User: The target is a polyketide cyclase from Actinomycetota, and the starting design is a 67-residue minibinder.

Target: MVHVEKTITVSSSIQDSFDFVADFRNLPKWNPNDESVELLTEGPLRIGSVFRIKTSINNRSLVLDYKIIEWGSPLRASFSTESKLFNAVDSVFLSAGREGTEITYAGDFEFKGIFRLIGPMYFKPILEKLFSENILNLKSYLDSSI

Starting design: ELPRFTPEQREDLEIAAEMFESIVEEYEKAKKSGESAERLARILSQMFKFRKFVAKYLAEEAKKQKQ

Folding the sequences together gives this model.
């Protein structure tokens, strides 16, 4: 199990921040490695909505289908995916404070089969760097947008 | 005695080998840059654990195929 978690404070309201970060169609706007995201399900975002994400991690292309498994606007949302490499849960947590909105983005990765040992060894430093860089892009976007 | 692998299992093993090679490259870079002996020892320990894990994985797969 690999856990990665990053926290920032942004100037946007908690609702605007949630609406942006929890809508995974916005991922390419702050995650340079995300090539595209398509909503596969119809209607408003809810538990059971599915995003298809085409991304590249360390020059390895991946297609991941993320399903909303928790939807608690504007405070939290969670998204699960399964792949041959790992099962993962992404979580966002928001709180309002005196200096703006605090956003925590977390990922939990459980590696499978032959990858149970080498997966964490290989991906943990990559994911730490990726989350660190991307969370700063999220801050820049939300601070400049509102 | 090595088990027979499906094309998917062979691909998975190749991907895992590429990941391991990346870890070896990280170790070599850390050694050249003068990283602490403690950090180098941790990376070496991980490399050894992976080799043992692969041997166990192969043995378990071979056992399944004989049943």
């Amino acid at each position: 199990m690999v856990h990665v978690e990053k926290t920032i404070t942004v100037s946007s309201s908690i609702q605007d921040s949630f609406d942006f970060v929890a809508d995974f169609r916005n991922l390419p706007k702050w995650n340079p490695n995300d090539e595209s995201v398509e909503l596969l399900t119809e209607g408003p975002l809810r538990i059971g909505s599915v995003f298809r994400i085409k991304t590249s991690i360390n020059n390895r292309s991946l297609v991941l289908d993320y399903k909303i498994i928790e939807w608690g606007s504007p405070l939290r949302a969670s998204f699960s995916t399964e792949s041959k490499l790992f099962n993962a849960v992404d979580s966002v947590f928001l709180s309002a404070g005196r200096e703006g909105t605090e956003i925590t983005y977390a990922g939990d990765f459980e590696f499978k089969g032959i990858f149970r040992l080498i997966g964490p060894m290989y991906f943990k430093p990559i994911l730490e760097k990726l989350f660190s860089e991307n969370i700063l892009n999220l801050k820049s976007y939300l601070d400049s947008s509102i | 005695e090595l088990p027979r692998f499906t094309p998917e299992q062979r691909e998975d093993l190749e991907i895992a080998a590429e990941m391991f090679e990346s870890i070896v490259e990280e170790y070599e870079k850390a050694k050249k840059s003068g990283e602490s002996a403690e950090r180098l020892a941790r990376i070496l320990s991980q490399m050894f654990k992976f080799r043992k894990f692969v041997a166990k994985y192969l043995a378990e797969e071979a056992k399944k195929q004989k049943q």

How does the binder sit?

Reply: Its two helices lie against a mostly hydrophobic, helical stretch of the target, from I114 to F123. On binder helix 1, L13, I15, A16, M19, F20, S22 and I23 cover that stretch, with M19 among target F115, I118, Y122 and F123. Binder E11 and D12 form salt bridges with K84 in a target loop, and binder E18 pairs with R60 on a target strand. From helix 2, Q46 meets target M121, F50 meets I118, F53 meets I114, R116 and L117, and Y57 meets I114.

All structures and outcomes here come from prediction, not measurement.

User: What does the first round, S22->D, do?

Reply: Predicted affinity rises. Binder S22 simply rests against target Y122. Aspartate keeps that contact, hydrogen-bonds to the tyrosine and forms a salt bridge with target R60, which plausibly explains the gain. Packing also adjusts elsewhere: binder F50 reaches target M121 and F53 reaches I118, while binder L13 and A16 loosen. This design becomes the template, the base for further mutations.

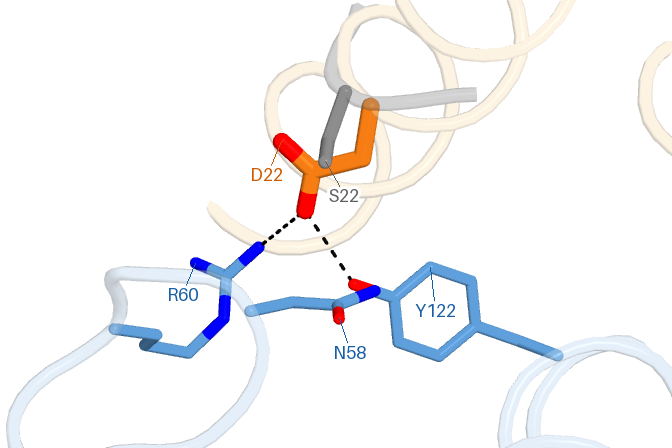
S22->D near target N58, R60 and Y122, with the old side chain gray, the new one orange and target residues blue. The close-ups each come from a single predicted structure, whose polar contacts are dashed; the text counts only contacts that most of the models share.

User: What about P3->L, M19->L and F48->K together?

Reply: Predicted affinity holds about level. Binder positions 3, in a loop, and 48, on helix 2, have no lasting target contact before or after. At 19, leucine keeps target F115 and Y122 and trades I118 for R60, so another aliphatic side chain seems tolerable there. The template stays as it is.

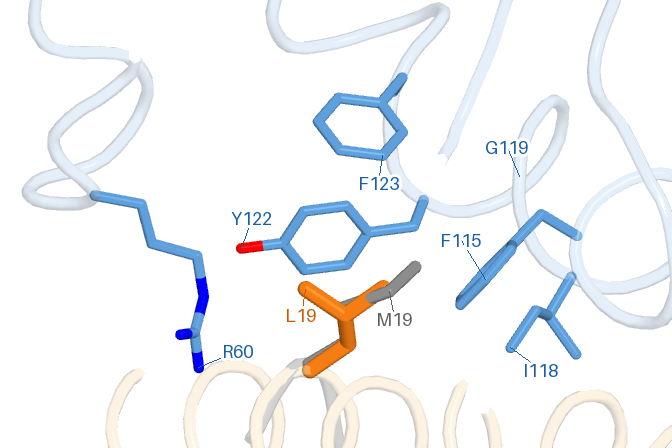
M19->L among target R60, F115, I118, Y122 and F123.

User: And E8->I, I15->T and F50->Y?

Reply: By the model, this design is far less likely to bind, and it has no reliable placement. In the template, binder E8 grazes target K84, I15 lies on F115, and F50 lies on I118 and M121. New hydroxyls at 15 and 50 may suit those greasy surfaces poorly, but the effects can't be separated.

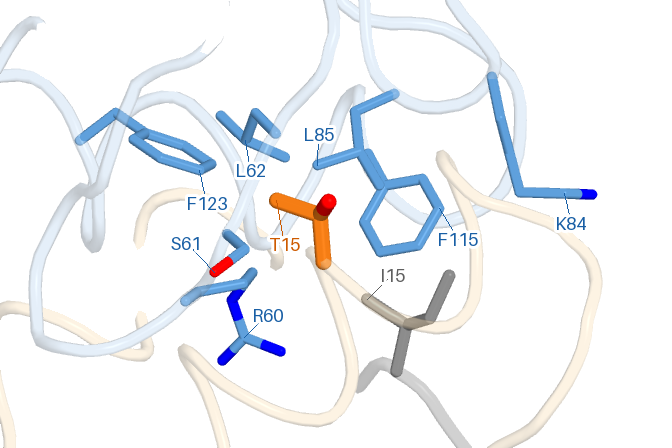
I15->T, overlaid on the template's pose, near target K84, L85, F115 and F123.

User: How does K56->Q fare?

Reply: There is little change in predicted affinity. Binder K56, on helix 2, has no steady partner in the template, while glutamine settles against target L117. The added contact brings no evident benefit, and K56 stays.

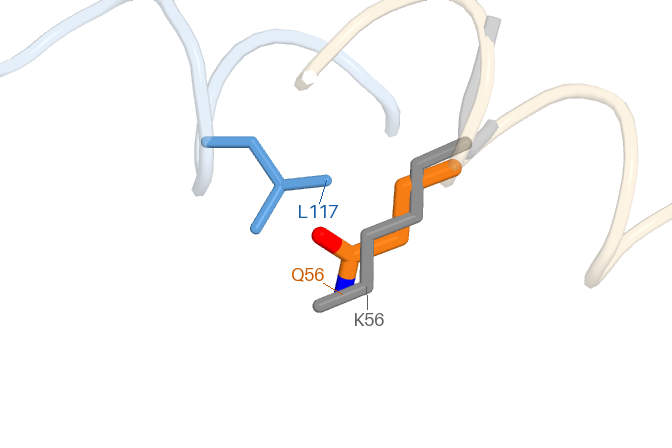
K56->Q beside target L117.

User: What happens with F53->L?

Reply: The design is more likely to bind, by the model. In the template, this helix 2 phenylalanine touches target L117, I118 and M121, and leucine touches the same residues, so the contacts alone don't explain the gain. Perhaps a smaller, branched side chain fits them more comfortably than a flat ring. L53 joins D22 in the template.

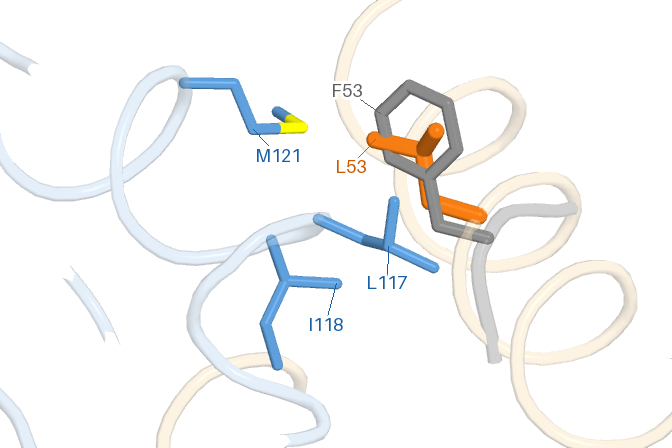
F53->L against target L117, I118 and M121.

User: What comes of E8->D, L13->E and Q46->I?

Reply: Predicted affinity falls sharply, and the binder shifts. Binder D8 only brushes target S83 and K84, E13 loses leucine's faint contact with I114, and I46 meets M121 more lightly than glutamine does. Binder D22 gains a hydrogen bond to target N58, but binder E11 loses its packing and salt bridge with target K84. That loss may matter, though no one mutation can be blamed.

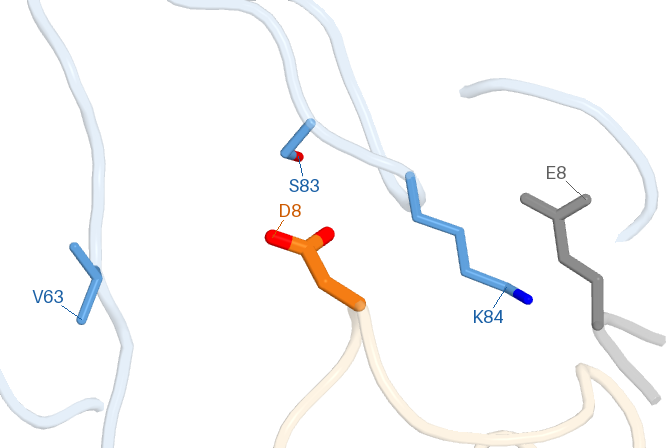
E8->D near target V63, S83 and K84, with the template overlaid on the new pose.

User: And E18->G on its own?

Reply: The model finds it about as likely to bind. Binder E18 gives up its salt bridge with target R60, and glycine hydrogen-bonds to that arginine through its backbone instead. With binder D22 also paired to R60, the glutamate may be dispensable. The template still keeps E18.

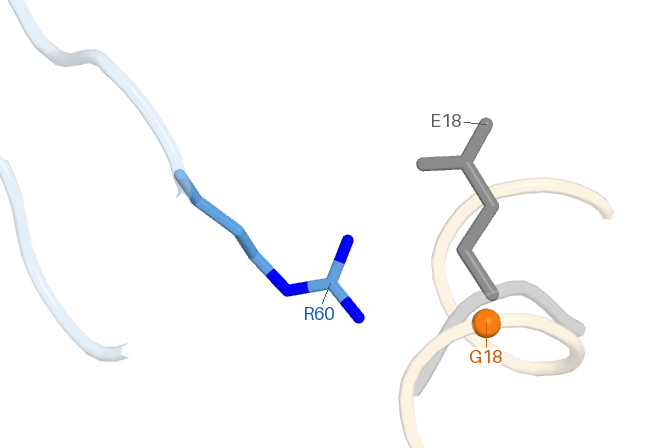
E18->G beside target R60.

User: What does Y57->V do?

Reply: It brings a large fall in predicted affinity. Binder Y57 rests on target I114, while valine touches both I114 and L117. Binder D12 and V54 also gain contacts, with target I114 and I118 respectively. These additions don't account for the fall; possibly the large aromatic side chain covers I114 in a way valine can't. Y57 stays.

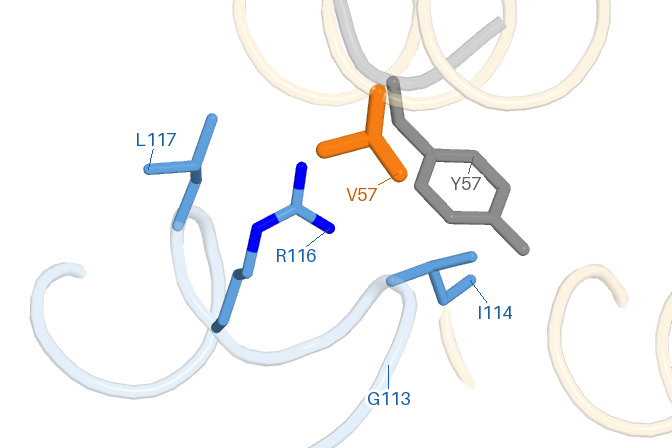
Y57->V near target G113, I114, R116 and L117.

User: How about a round with M19->F, Q46->R and F50->H?

Reply: Binding becomes much less likely, by the model, and no dependable pose emerges. In the template, binder M19 nestles among target F115, I118 and Y122, while binder Q46 and F50 both meet target M121. A rigid ring at 19, a charge at 46 or a polar ring at 50 could each disturb this hydrophobic center. None is kept.

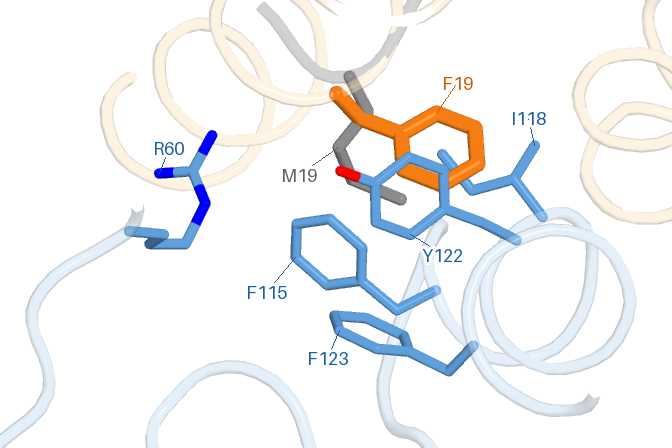
M19->F, overlaid on the template's pose, among target F115, I118, Y122 and F123.

User: And F50->W alone?

Reply: Predicted affinity falls steeply. Tryptophan retains binder F50's contacts with target I118 and M121 and adds Y122, so no lost contact explains it. The larger ring may crowd a space that suits phenylalanine, which remains in the template.

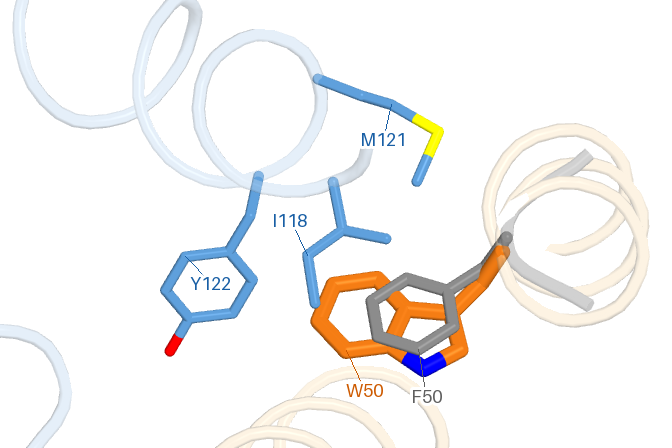
F50->W against target I118, M121 and Y122.

User: What about E8->N, E18->Y and I23->T?

Reply: The modelled design is far less likely to bind. Binder N8 turns a glancing contact with target K84 into a hydrogen bond. Binder Y18 replaces the salt bridge to target R60 with packing, and hydrogen-bonds to the backbone of target N58. Binder T23 only skims target Y122, where isoleucine sits firmly. The new hydrogen bonds apparently don't offset the losses, though the cause isn't isolated.

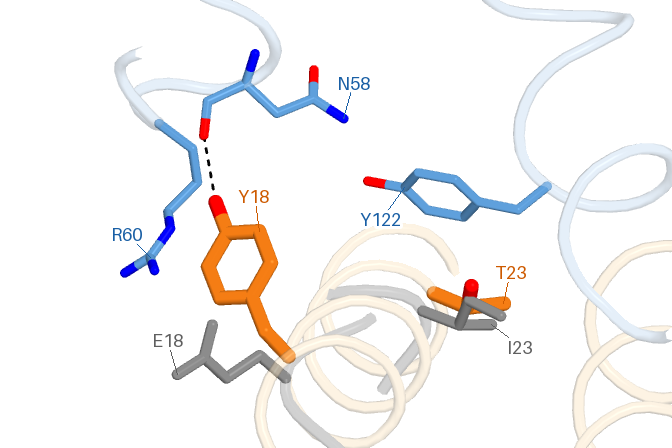
E18->Y and I23->T near target N58, R60 and Y122.

User: How does I23->V compare with the template?

Reply: Predicted affinity falls. Valine on helix 1 still lies against target Y122, but it is a carbon smaller than isoleucine and probably covers the ring less well. That reading also fits the weaker contact of threonine in the previous round. I23 stays.

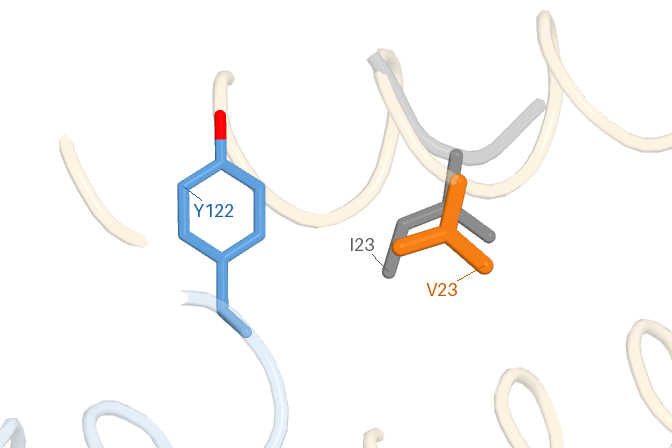
I23->V beside target Y122.

User: And L53->A?

Reply: By the model, binding is less likely. Alanine keeps target L117 but no longer reaches I118 or M121. Binder Q46 swaps packing on target M121 for a hydrogen bond to its backbone, and binder I15 loses target K84. Since leucine beats both alanine and phenylalanine, position 53 seems to prefer a medium-sized hydrophobic side chain.

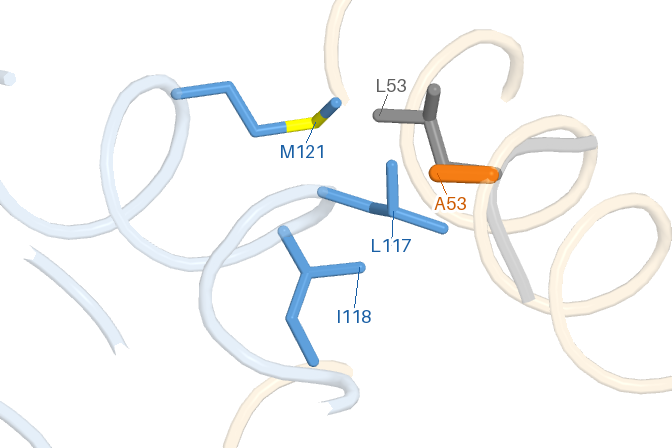
L53->A facing target L117, I118 and M121.

User: What is the result of Y57->L?

Reply: Predicted affinity falls a long way. Like valine, leucine keeps target I114 and adds L117. Binder D12 gains target I114 and binder Q46 hydrogen-bonds to the backbone of target M121, while binder E11 loses its salt bridge to target K84. Both aliphatic replacements fare badly, suggesting that tyrosine's ring, reach or hydroxyl matters.

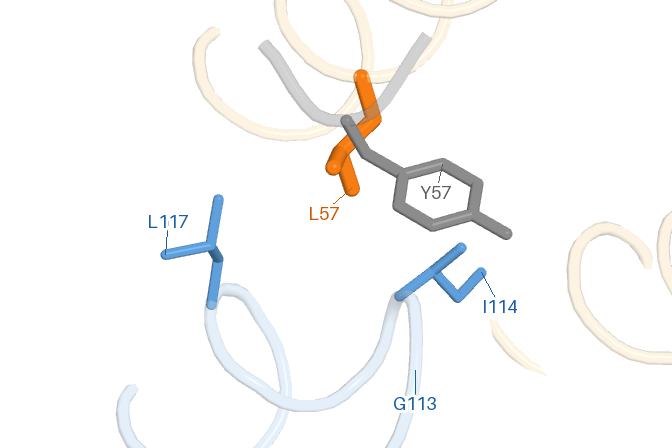
Y57->L near target G113, I114 and L117.

User: What do E8->K, A16->E and L53->H do together?

Reply: They make binding far less likely in the model, which can't place the binder with confidence. Judging from the template, binder K8 would put a positive charge near target K84, E16 a negative one beside hydrophobic I114, F115 and I118, and H53 a polar ring against L117, I118 and M121. Any of these could contribute.

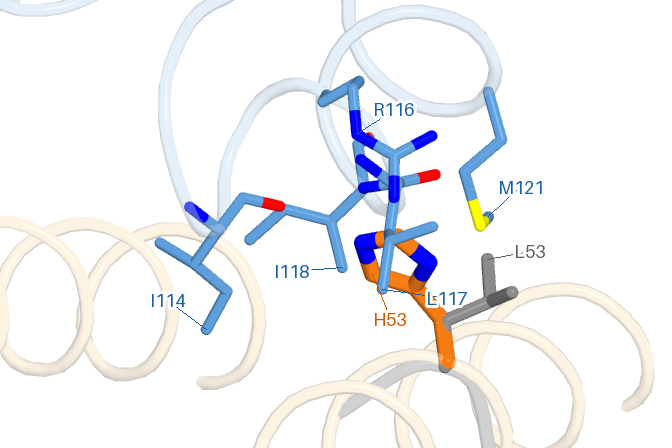
L53->H, overlaid on the template's pose, near target I114, L117, I118 and M121.

User: And M19->Y, K49->D and E60->F?

Reply: Predicted affinity falls heavily, and the pose is too uncertain to read new contacts. In the template, binder M19 sits among target F115, I118 and Y122, K49 leans on M121, and E60 grazes L117. Both rounds with an aromatic residue at 19 lack a reliable pose, which hints at crowding, but each carries other mutations. The template is unchanged.

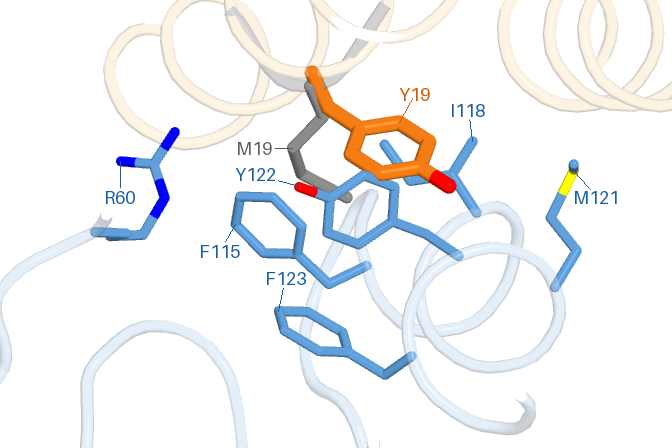
M19->Y, overlaid on the template's pose, among target F115, I118, M121, Y122 and F123.

User: How about E11->Q, D12->E and E18->K?

Reply: This design is less likely to bind, by the model. Binder Q11 still touches target K84 and binder E12 still touches target F115, but neither position keeps its salt bridge to K84. Binder K18 hardly meets target R60, now a like charge, and binder I15 loses target K84. Weaker charge pairing along helix 1 is the likely cause, though each mutation's share is unknown.

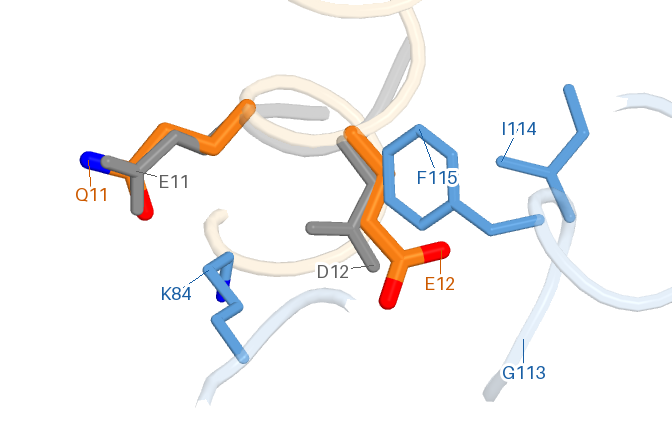
E11->Q and D12->E near target K84, I114 and F115.

User: What happens with E28->N, Q46->K and K49->E?

Reply: Predicted affinity rises. Binder position 28, on helix 1, has no persistent target contact either way. On helix 2, K46 touches target M121 more lightly than glutamine does, and E49 lies against M121 as lysine does. These contacts don't explain the gain, and no single mutation can take the credit. All three enter the template.

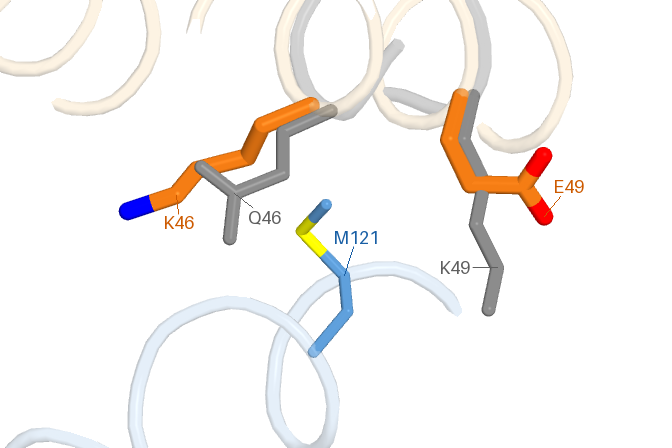
Q46->K and K49->E beside target M121.

User: Which design is best overall?

Reply: It is this last template, carrying S22->D, E28->N, Q46->K, K49->E and F53->L. By the model it is far more likely to bind than the starting design, and its interface is predicted with confidence.

Final design: ELPRFTPEQREDLEIAAEMFEDIVEEYNKAKKSGESAERLARILSKMFEFRKLVAKYLAEEAKKQKQ

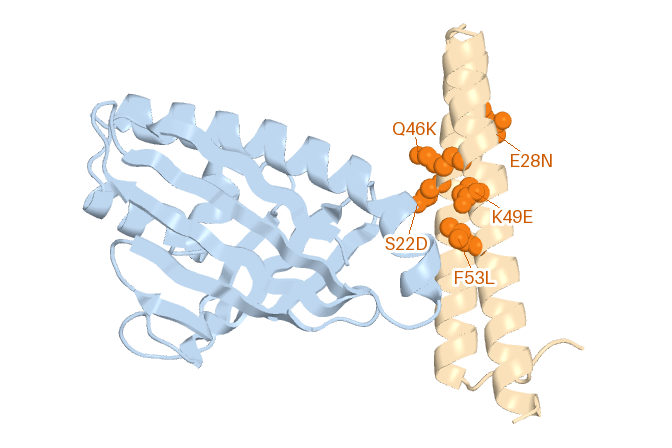
The final complex, with the target pale blue, the binder pale orange and side chains that differ from the start as orange spheres.

User: So what does this target want from a binder?

Reply: The predictions favor a closely fitted hydrophobic center with acidic residues around it. On binder helix 1, I15, M19 and I23 cover target F115, I118 and Y122, with leucine apparently tolerated at 19. On helix 2, they favor phenylalanine at 50 against target I118 and M121, leucine at 53 against L117 and I118, and tyrosine at 57 against I114.

At the edges, binder E11 and D12 pair with target K84, and binder D22 engages target R60 and Y122. Binder E18 also pairs with R60, though glycine does about as well. In the final model, binder K56 rests on target L117 and binder E60 pairs with target R116. Binder N28, K46 and E49 are supported only as a set.

The predictions argue against enlarging binder position 50 to tryptophan, trimming 23 to valine or 53 to alanine, and replacing Y57 with valine or leucine. Less directly, from combined mutations, they disfavor aromatic residues at 19, polar or charged groups in the hydrophobic center, and losing the salt bridges to target K84. Side chains of the right size and chemistry appear to matter more than touching additional target residues.